The target was a nucleotidyltransferase family protein from Parabacteroides.

Target sequence: MYIQQAIRKDVNRFTTICREHGIKTLYAFGSSVTDQFNPETSDIDLLVEMEDMEPMERGEKLLSLWDKLEAFFHRKVDLLTQKATTNPFLLQSINVTKLLLYDNQRKKVLI

Starting minibinder sequence: NNKRSEEEEEEFMRKILERIERLLESMKKNADSGGPSESEIQKMIELIPLFMVVIKRREEEEEQ

A model of the two together, with the target as the first chain:
């Protein structure tokens, strides 16, 4: 799969990005984890759960994370948070395809 | 003790607005072809409250 191969090319940089931004978990979902991903045109869909923190600090880290992930993958990233994602049809679609990329309790990339 | 400066708040707001503008351009391009995606709508829902955090902090500071 594209996303796993992209991370594997520079796993240390990806891990550093995740560690610096106060996240609990990061998932990929949707076309990003399927064979229908088009390397020329597809965006990367990610779902993040952030640690509890002061609201403005959380916003700053979310925006920084978003910029860093787009730089890492060299393409647009659609970054959603679990706290704000309440549409049940969208949640069901995410849960069917989601792939865990990073977990704070392990402080490492899981692929 | 380090509180955020007005410059840091302005930069935060500028980055939020930049993301909103990019998202609106994407949604406009998709309007005639089936409309904005569910993820585009969800991203807008996430960005607007971040902007409101700064506005509320400024209102509280002005009322003090």
């Amino acid at each position: 799969m594209y996303i796993q191969q992209a991370i594997r090319k520079d796993v240390n940089r990806f891990t550093t990005i995740c560690r610096e931004h106060g996240i609990k978990t990061l998932y990929a979902f949707g076309s990003s984890v399927t064979d229908q991903f088009n390397p020329e045109t597809s965006d990367i869909d990610l779902l993040v759960e952030m640690e509890d923190m002061e609201p403005m600090e959380r916003g700053e880290k979310l925006l920084s994370l978003w910029d860093k992930l787009e730089a890492f993958f060299h393409r647009k990233v659609d970054l959603l948070t679990q706290k704000a994602t309440t549409n049940p049809f969208l949640l069901q679609s995410i849960n069917v395809t989601k792939l865990l990329l990073y977990d704070n309790q392990r402080k490492k990339v899981l692929i | 003790n380090n509180k955020r400066s007005e410059e840091e708040e302005e930069e935060f707001m500028r980055k939020i607005l930049e993301r909103i503008e990019r998202l609106l351009e994407s949604m406009k391009k998709n309007a005639d072809s089936g409309g904005p995606s569910e993820s585009e709508i969800q991203k807008m829902i996430e960005l607007i409250p971040l902007f409101m955090v700064v506005i509320k902090r400024r209102e509280e500071e002005e009322e003090q």

All structures and binding outcomes described here were computed, not measured.

The first mutant was Arg4Tyr, in a binder loop where the arginine lay against target Met56 and Glu60 and formed a salt bridge with the latter. The variant gave predicted affinity parity, and the starting design remained the baseline. No reliable pose emerged to show where the tyrosine went.

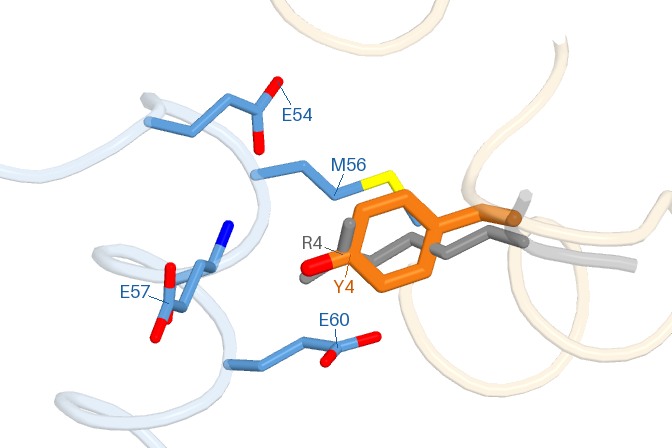
Arg4Tyr near target Met56 and Glu60, with the old side chain gray, the new one orange and target residues blue. The close-ups each come from a single predicted structure, whose polar contacts are dashed; the description keeps to bonds found in a majority of the models.

Phe12Lys/Ile16Val altered the binder's first helix, where Phe12 covered target Met56, Gly59, Glu60 and Leu63, and Ile16 grazed Leu63. Following these substitutions, the complex was predicted to be less stable. Its pose was uncertain. A charged lysine probably suited this largely nonpolar patch poorly, although the shorter valine may have contributed.

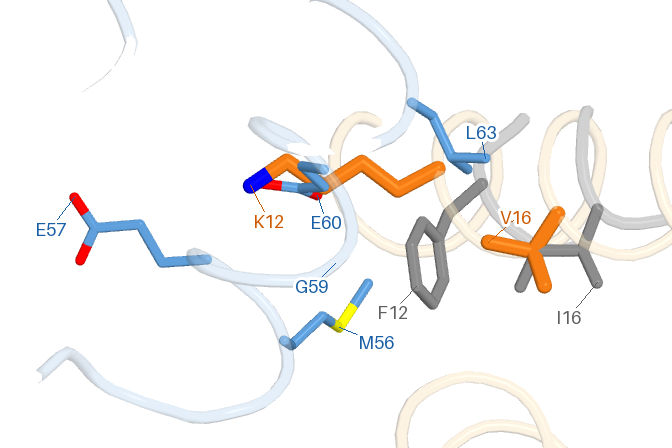
Phe12Lys/Ile16Val laid onto the baseline's pose, near target Met56, Gly59, Glu60 and Leu63.

Gln42Thr, in the second helix, replaced a glutamine that touched target Leu80, Thr85 and Leu90 and hydrogen-bonded to the backbone of Ala84. With it, the binder was predicted to bind more avidly, and this mutant became the baseline. Threonine gave up that bond but nestled against target Leu80, Ala84 and Thr85, while binder Glu38 gained a hydrogen bond to target Asn87. The compact side chain may have let the helix sit more snugly.

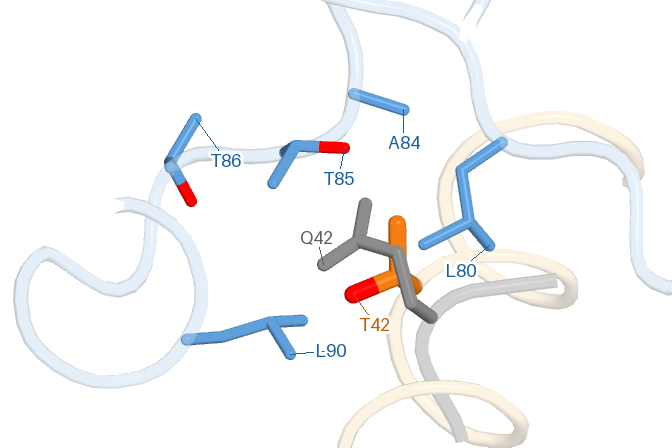
Gln42Thr among target Leu80, Ala84, Thr85 and Leu90.

Lys15Gly removed a first-helix side chain that rested on target Leu63. The prediction flagged a large affinity loss, and the binder could not be placed reliably. Glycine offers no side chain for packing and tends to destabilize helices, and either effect could have been responsible.

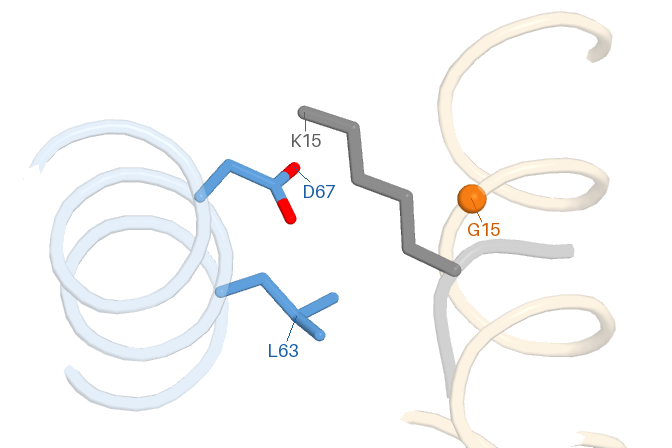
Lys15Gly beside target Leu63 and Asp67.

Glu40Gln neutralized a second-helix residue that made no lasting contact with the target. In summary, it was a predicted setback. The glutamine also stayed clear of the target, and binder Leu47 gained contact with target Trp66, so the contacts did not explain the loss.

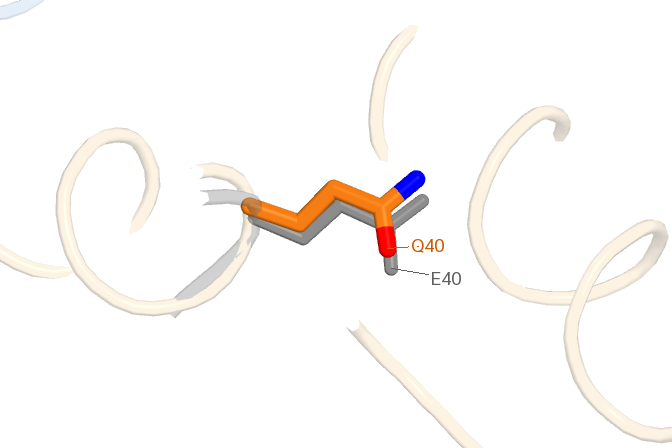
Glu40Gln, with no target residue close enough to be drawn.

Glu9Lys/Arg19Lys/Glu38Ala spanned both helices. Binder Glu9 had brushed target Met56, Arg19 had lain on Trp66 and formed salt bridges with Asp67 and Glu70, and Glu38 had touched Asn87 and Leu90, hydrogen-bonding to the former. The combination appeared to impair predicted binding severely, leaving no trustworthy pose. Lysine keeps the charge but lacks arginine's flat, multi-donor guanidinium group, a plausible cost that could not be separated from the other substitutions.

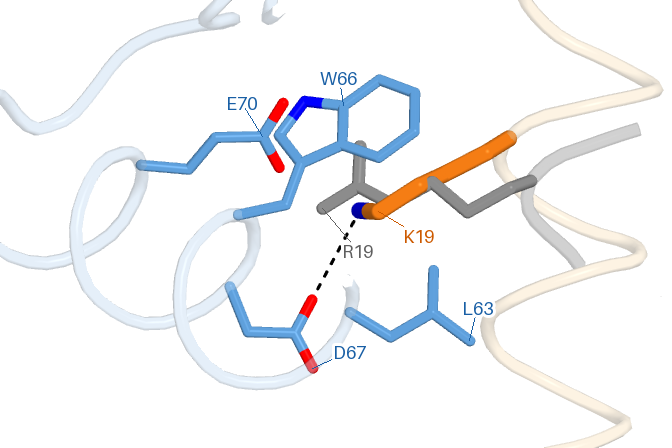
Arg19Lys facing target Trp66, Asp67 and Glu70.

Glu9Val/Arg19Ile/Val53Ile changed the same binder Glu9 and Arg19, along with second-helix Val53, which sat against target Pro55 and Met56. This variant gave a large loss in predicted affinity and an unresolved pose. Isoleucine cannot pair with the target's acids, which again suggested a role for Arg19, though Glu9 had changed both times as well.

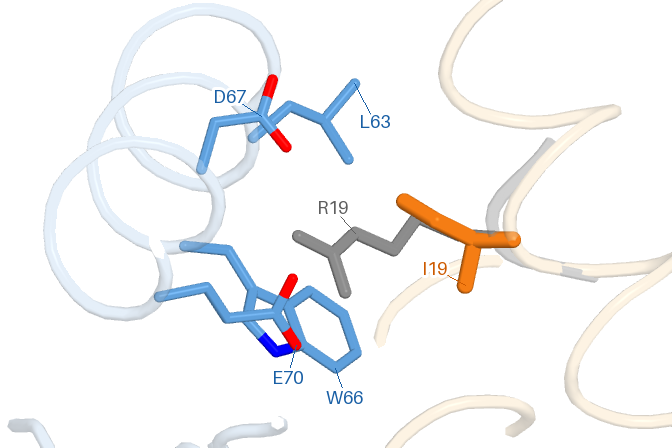
Arg19Ile laid onto the baseline's pose, near target Trp66, Asp67 and Glu70.

In Lys15Leu/Lys43Asn/Arg57Ile, the outgoing Lys15 had touched target Leu63. On the second helix, Lys43 had contacted target Trp66 and Leu80 and paired with Asp78, and Arg57 had leaned on Met56. Following these substitutions, the modelled complex was about equally stable, and the baseline stood. Leucine only grazed Leu63, isoleucine stayed on Met56, and asparagine kept Trp66 while hydrogen-bonding to the backbone of target Leu79. Binder Leu47 gained target Trp66, and Ser39 lost Leu80. The new backbone bond may have offset the missing salt bridge.

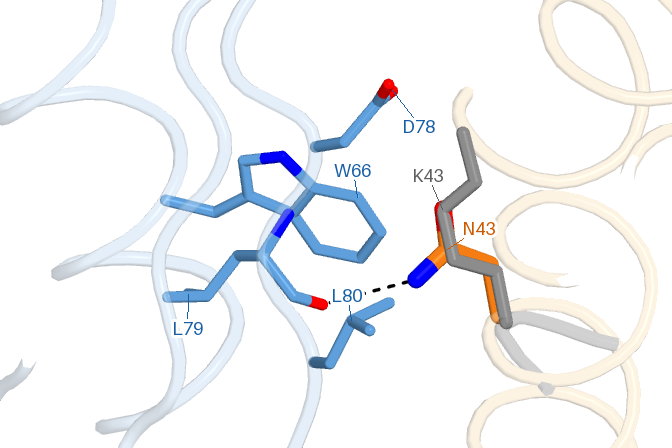
Lys43Asn beside target Trp66, Asp78, Leu79 and Leu80.

Arg4Tyr was then made on the Thr42 baseline, where the arginine formed salt bridges with target Glu54 and Glu60 and touched Met56 and Glu60. With it, the binder was expected to bind much as before, and it was not kept. Tyrosine lay against Met56 and Glu60, and binder Leu47 picked up target Trp66. Ring packing apparently made up for the lost charge pairs.

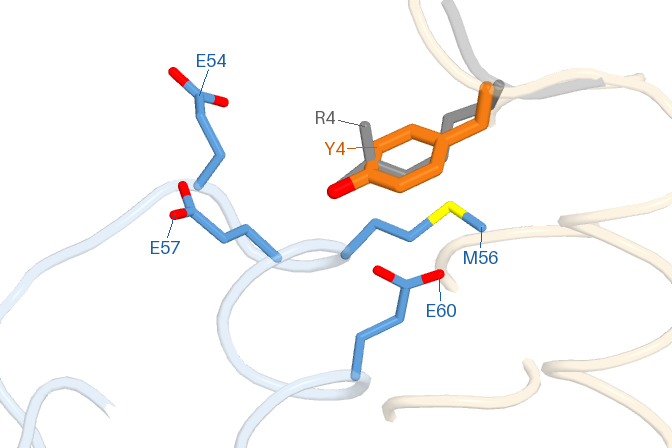
Arg4Tyr near target Glu54, Met56 and Glu60.

Phe12Leu/Glu38Met/Arg57Tyr replaced the binder's ring over target Met56, Gly59, Glu60 and Leu63, its glutamate at Asn87 and Leu90, and its arginine on Met56. The prediction flagged an affinity gain, and all three entered the baseline. Leucine retained most of the ring's contacts, methionine touched Asn87 without the hydrogen bond, and tyrosine lay on Met56. Binder Ile16 now packed against target Leu63, and binder Val54 against Met56. Better nonpolar fit was a likely reason, but no single substitution could be credited.

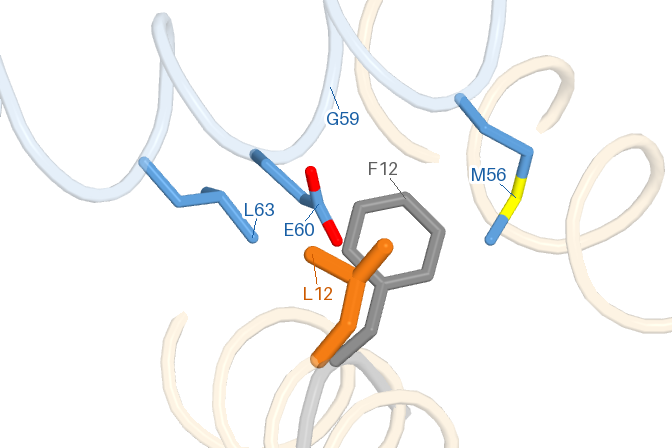
Phe12Leu against target Met56, Gly59, Glu60 and Leu63.

Leu47Phe enlarged a second-helix residue in light contact with target Leu63 and Trp66. It amounted to a major predicted setback, with no dependable pose. The light contact evidently did not signal spare room, and the rigid ring may have crowded the interface or the binder's own core.

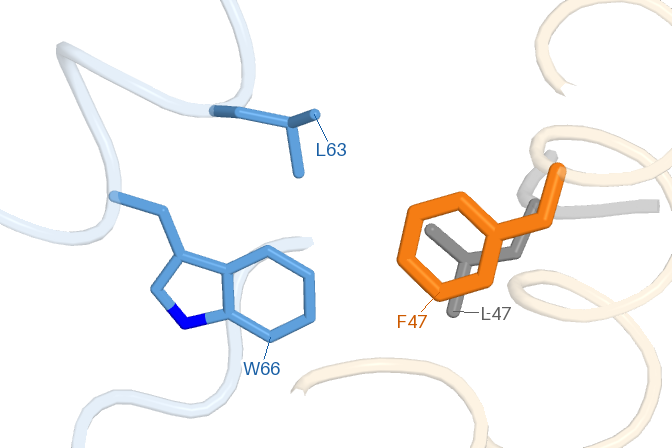
Leu47Phe next to target Leu63 and Trp66.

Arg4Tyr returned on the baseline carrying Leu12, Met38 and Tyr57, where the arginine touched target Met56 and Glu60 and paired with Glu60. Here it appeared to improve predicted binding and was carried forward. The tyrosine rested on Met56. Since this substitution had twice been neutral, its benefit probably depended on the surroundings, perhaps the remodelled packing around that methionine.

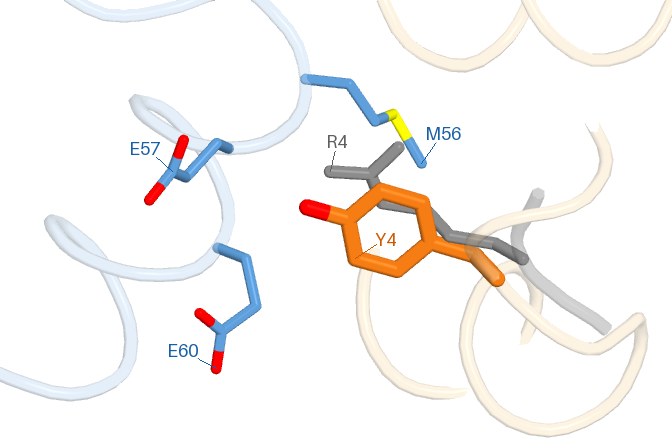
Arg4Tyr beside target Met56, Glu57 and Glu60.

Phe51Tyr/Glu61Lys changed two second-helix residues, neither in steady contact with the target. The variant gave a predicted affinity gain and became the baseline. The new side chains also stayed off the target, so contacts offered no explanation. An effect on the binder's fold or overall charge was possible.

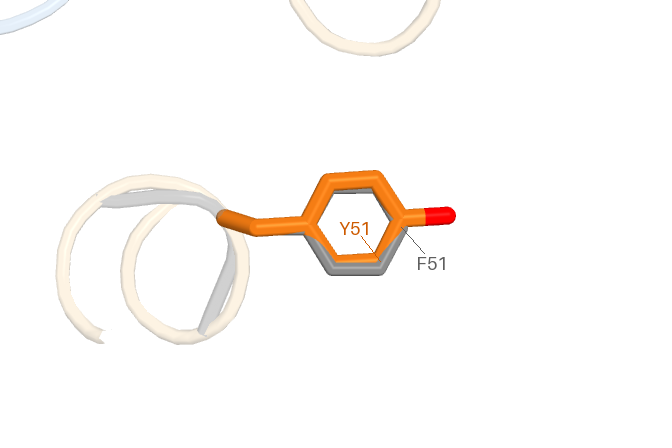
Phe51Tyr, with no target residue near enough to be shown.

Lys15His replaced a lysine that now both touched target Leu63 and formed a salt bridge with Asp67. Following it, the complex was predicted to be about as stable, and lysine was retained. Histidine kept Leu63 and hydrogen-bonded to Asp67, plausibly filling both roles. Binder Val53 gained target Met56, while Tyr4 lost Glu60 and Leu12 lost Leu63.

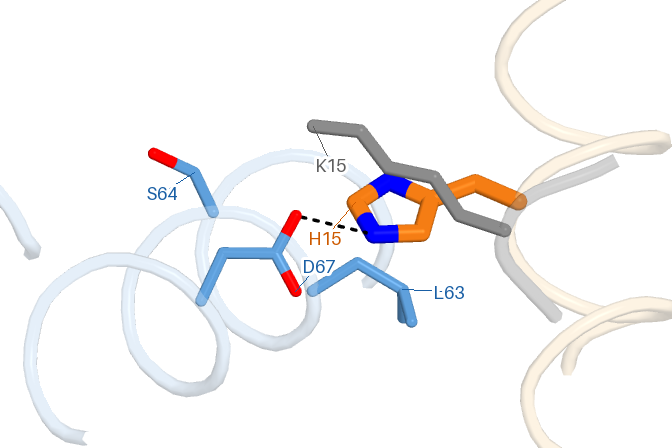
Lys15His near target Leu63, Ser64 and Asp67.

Ser39Thr/Glu40Gln/Val54Ile lay along the second helix, where Ser39 touched target Leu80, Glu40 made no steady contact and Val54 touched Met56. With these, the binder was predicted to bind less avidly. Threonine added target Asp78, isoleucine kept Met56 and binder Glu46 reached Ala84. However, binder Leu12 lost target Met56 and Gly59, and Lys15 lost Leu63. The added bulk may have displaced the first helix, but Glu40Gln had already been unfavorable alone.

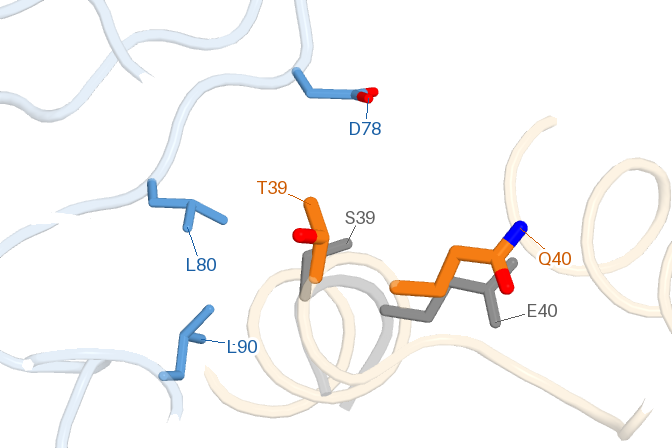
Ser39Thr/Glu40Gln, with target Asp78, Leu80 and Leu90.

Tyr4Phe/Glu9Gln/Glu46Lys altered the binder's tyrosine on target Met56 and Glu60, its glutamate skimming Met56, and second-helix Glu46. That residue had paired with target Arg58, touched Leu62 and hydrogen-bonded to Thr81. The prediction flagged a large affinity loss, and no convincing pose was found. Placing a positive charge opposite Arg58 was the likeliest cause, although it was not tested alone.

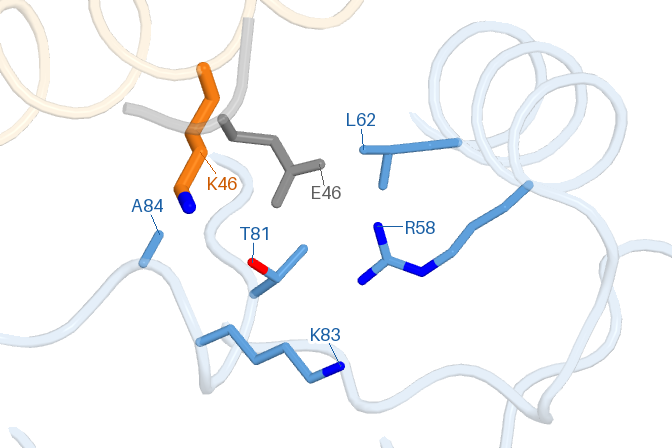
Glu46Lys near target Arg58, Leu62 and Thr81.

The best design overall carried Arg4Tyr/Phe12Leu/Glu38Met/Gln42Thr/Phe51Tyr/Arg57Tyr/Glu61Lys. Its predicted binding was far better than that of the starting design, and its interface was modelled with confidence.

Final sequence: NNKYSEEEEEELMRKILERIERLLESMKKNADSGGPSMSEITKMIELIPLYMVVIKYREEKEEQ

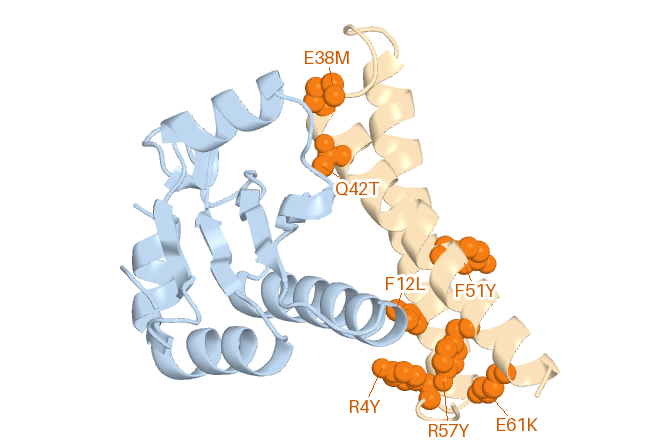
The final complex, with the target pale blue, the binder pale orange and side chains that differ from the start as orange spheres.

The predictions favored nonpolar cover for the target's helical surface from Pro55 to Leu63. Binder Tyr4, Leu12, Val54 and Tyr57 surrounded target Met56, while binder Val53 met Pro55, Leu50 met Gly59 and Ile16 met Leu63. Position 15 favored a side chain able to reach target Leu63, with lysine and histidine comparable. Near target Leu80, Ala84 and Thr85, a compact threonine was preferred to glutamine at binder position 42, with Met38 alongside on target Asn87 and Leu90.

Complementary charges bordered this packing. Binder Arg19 faced target Asp67 and Glu70, Arg22 also paired with Glu70, and binder Glu46 met target Arg58 and Thr81. Arg19 and Glu46 looked worth preserving, although every mutant that changed either also changed binder Glu9. The salt bridge from binder Lys43 to target Asp78 seemed more negotiable. The predictions argued against Gly15, Phe47 and Gln40 in the binder and, less directly, against lysine at position 12 or 46.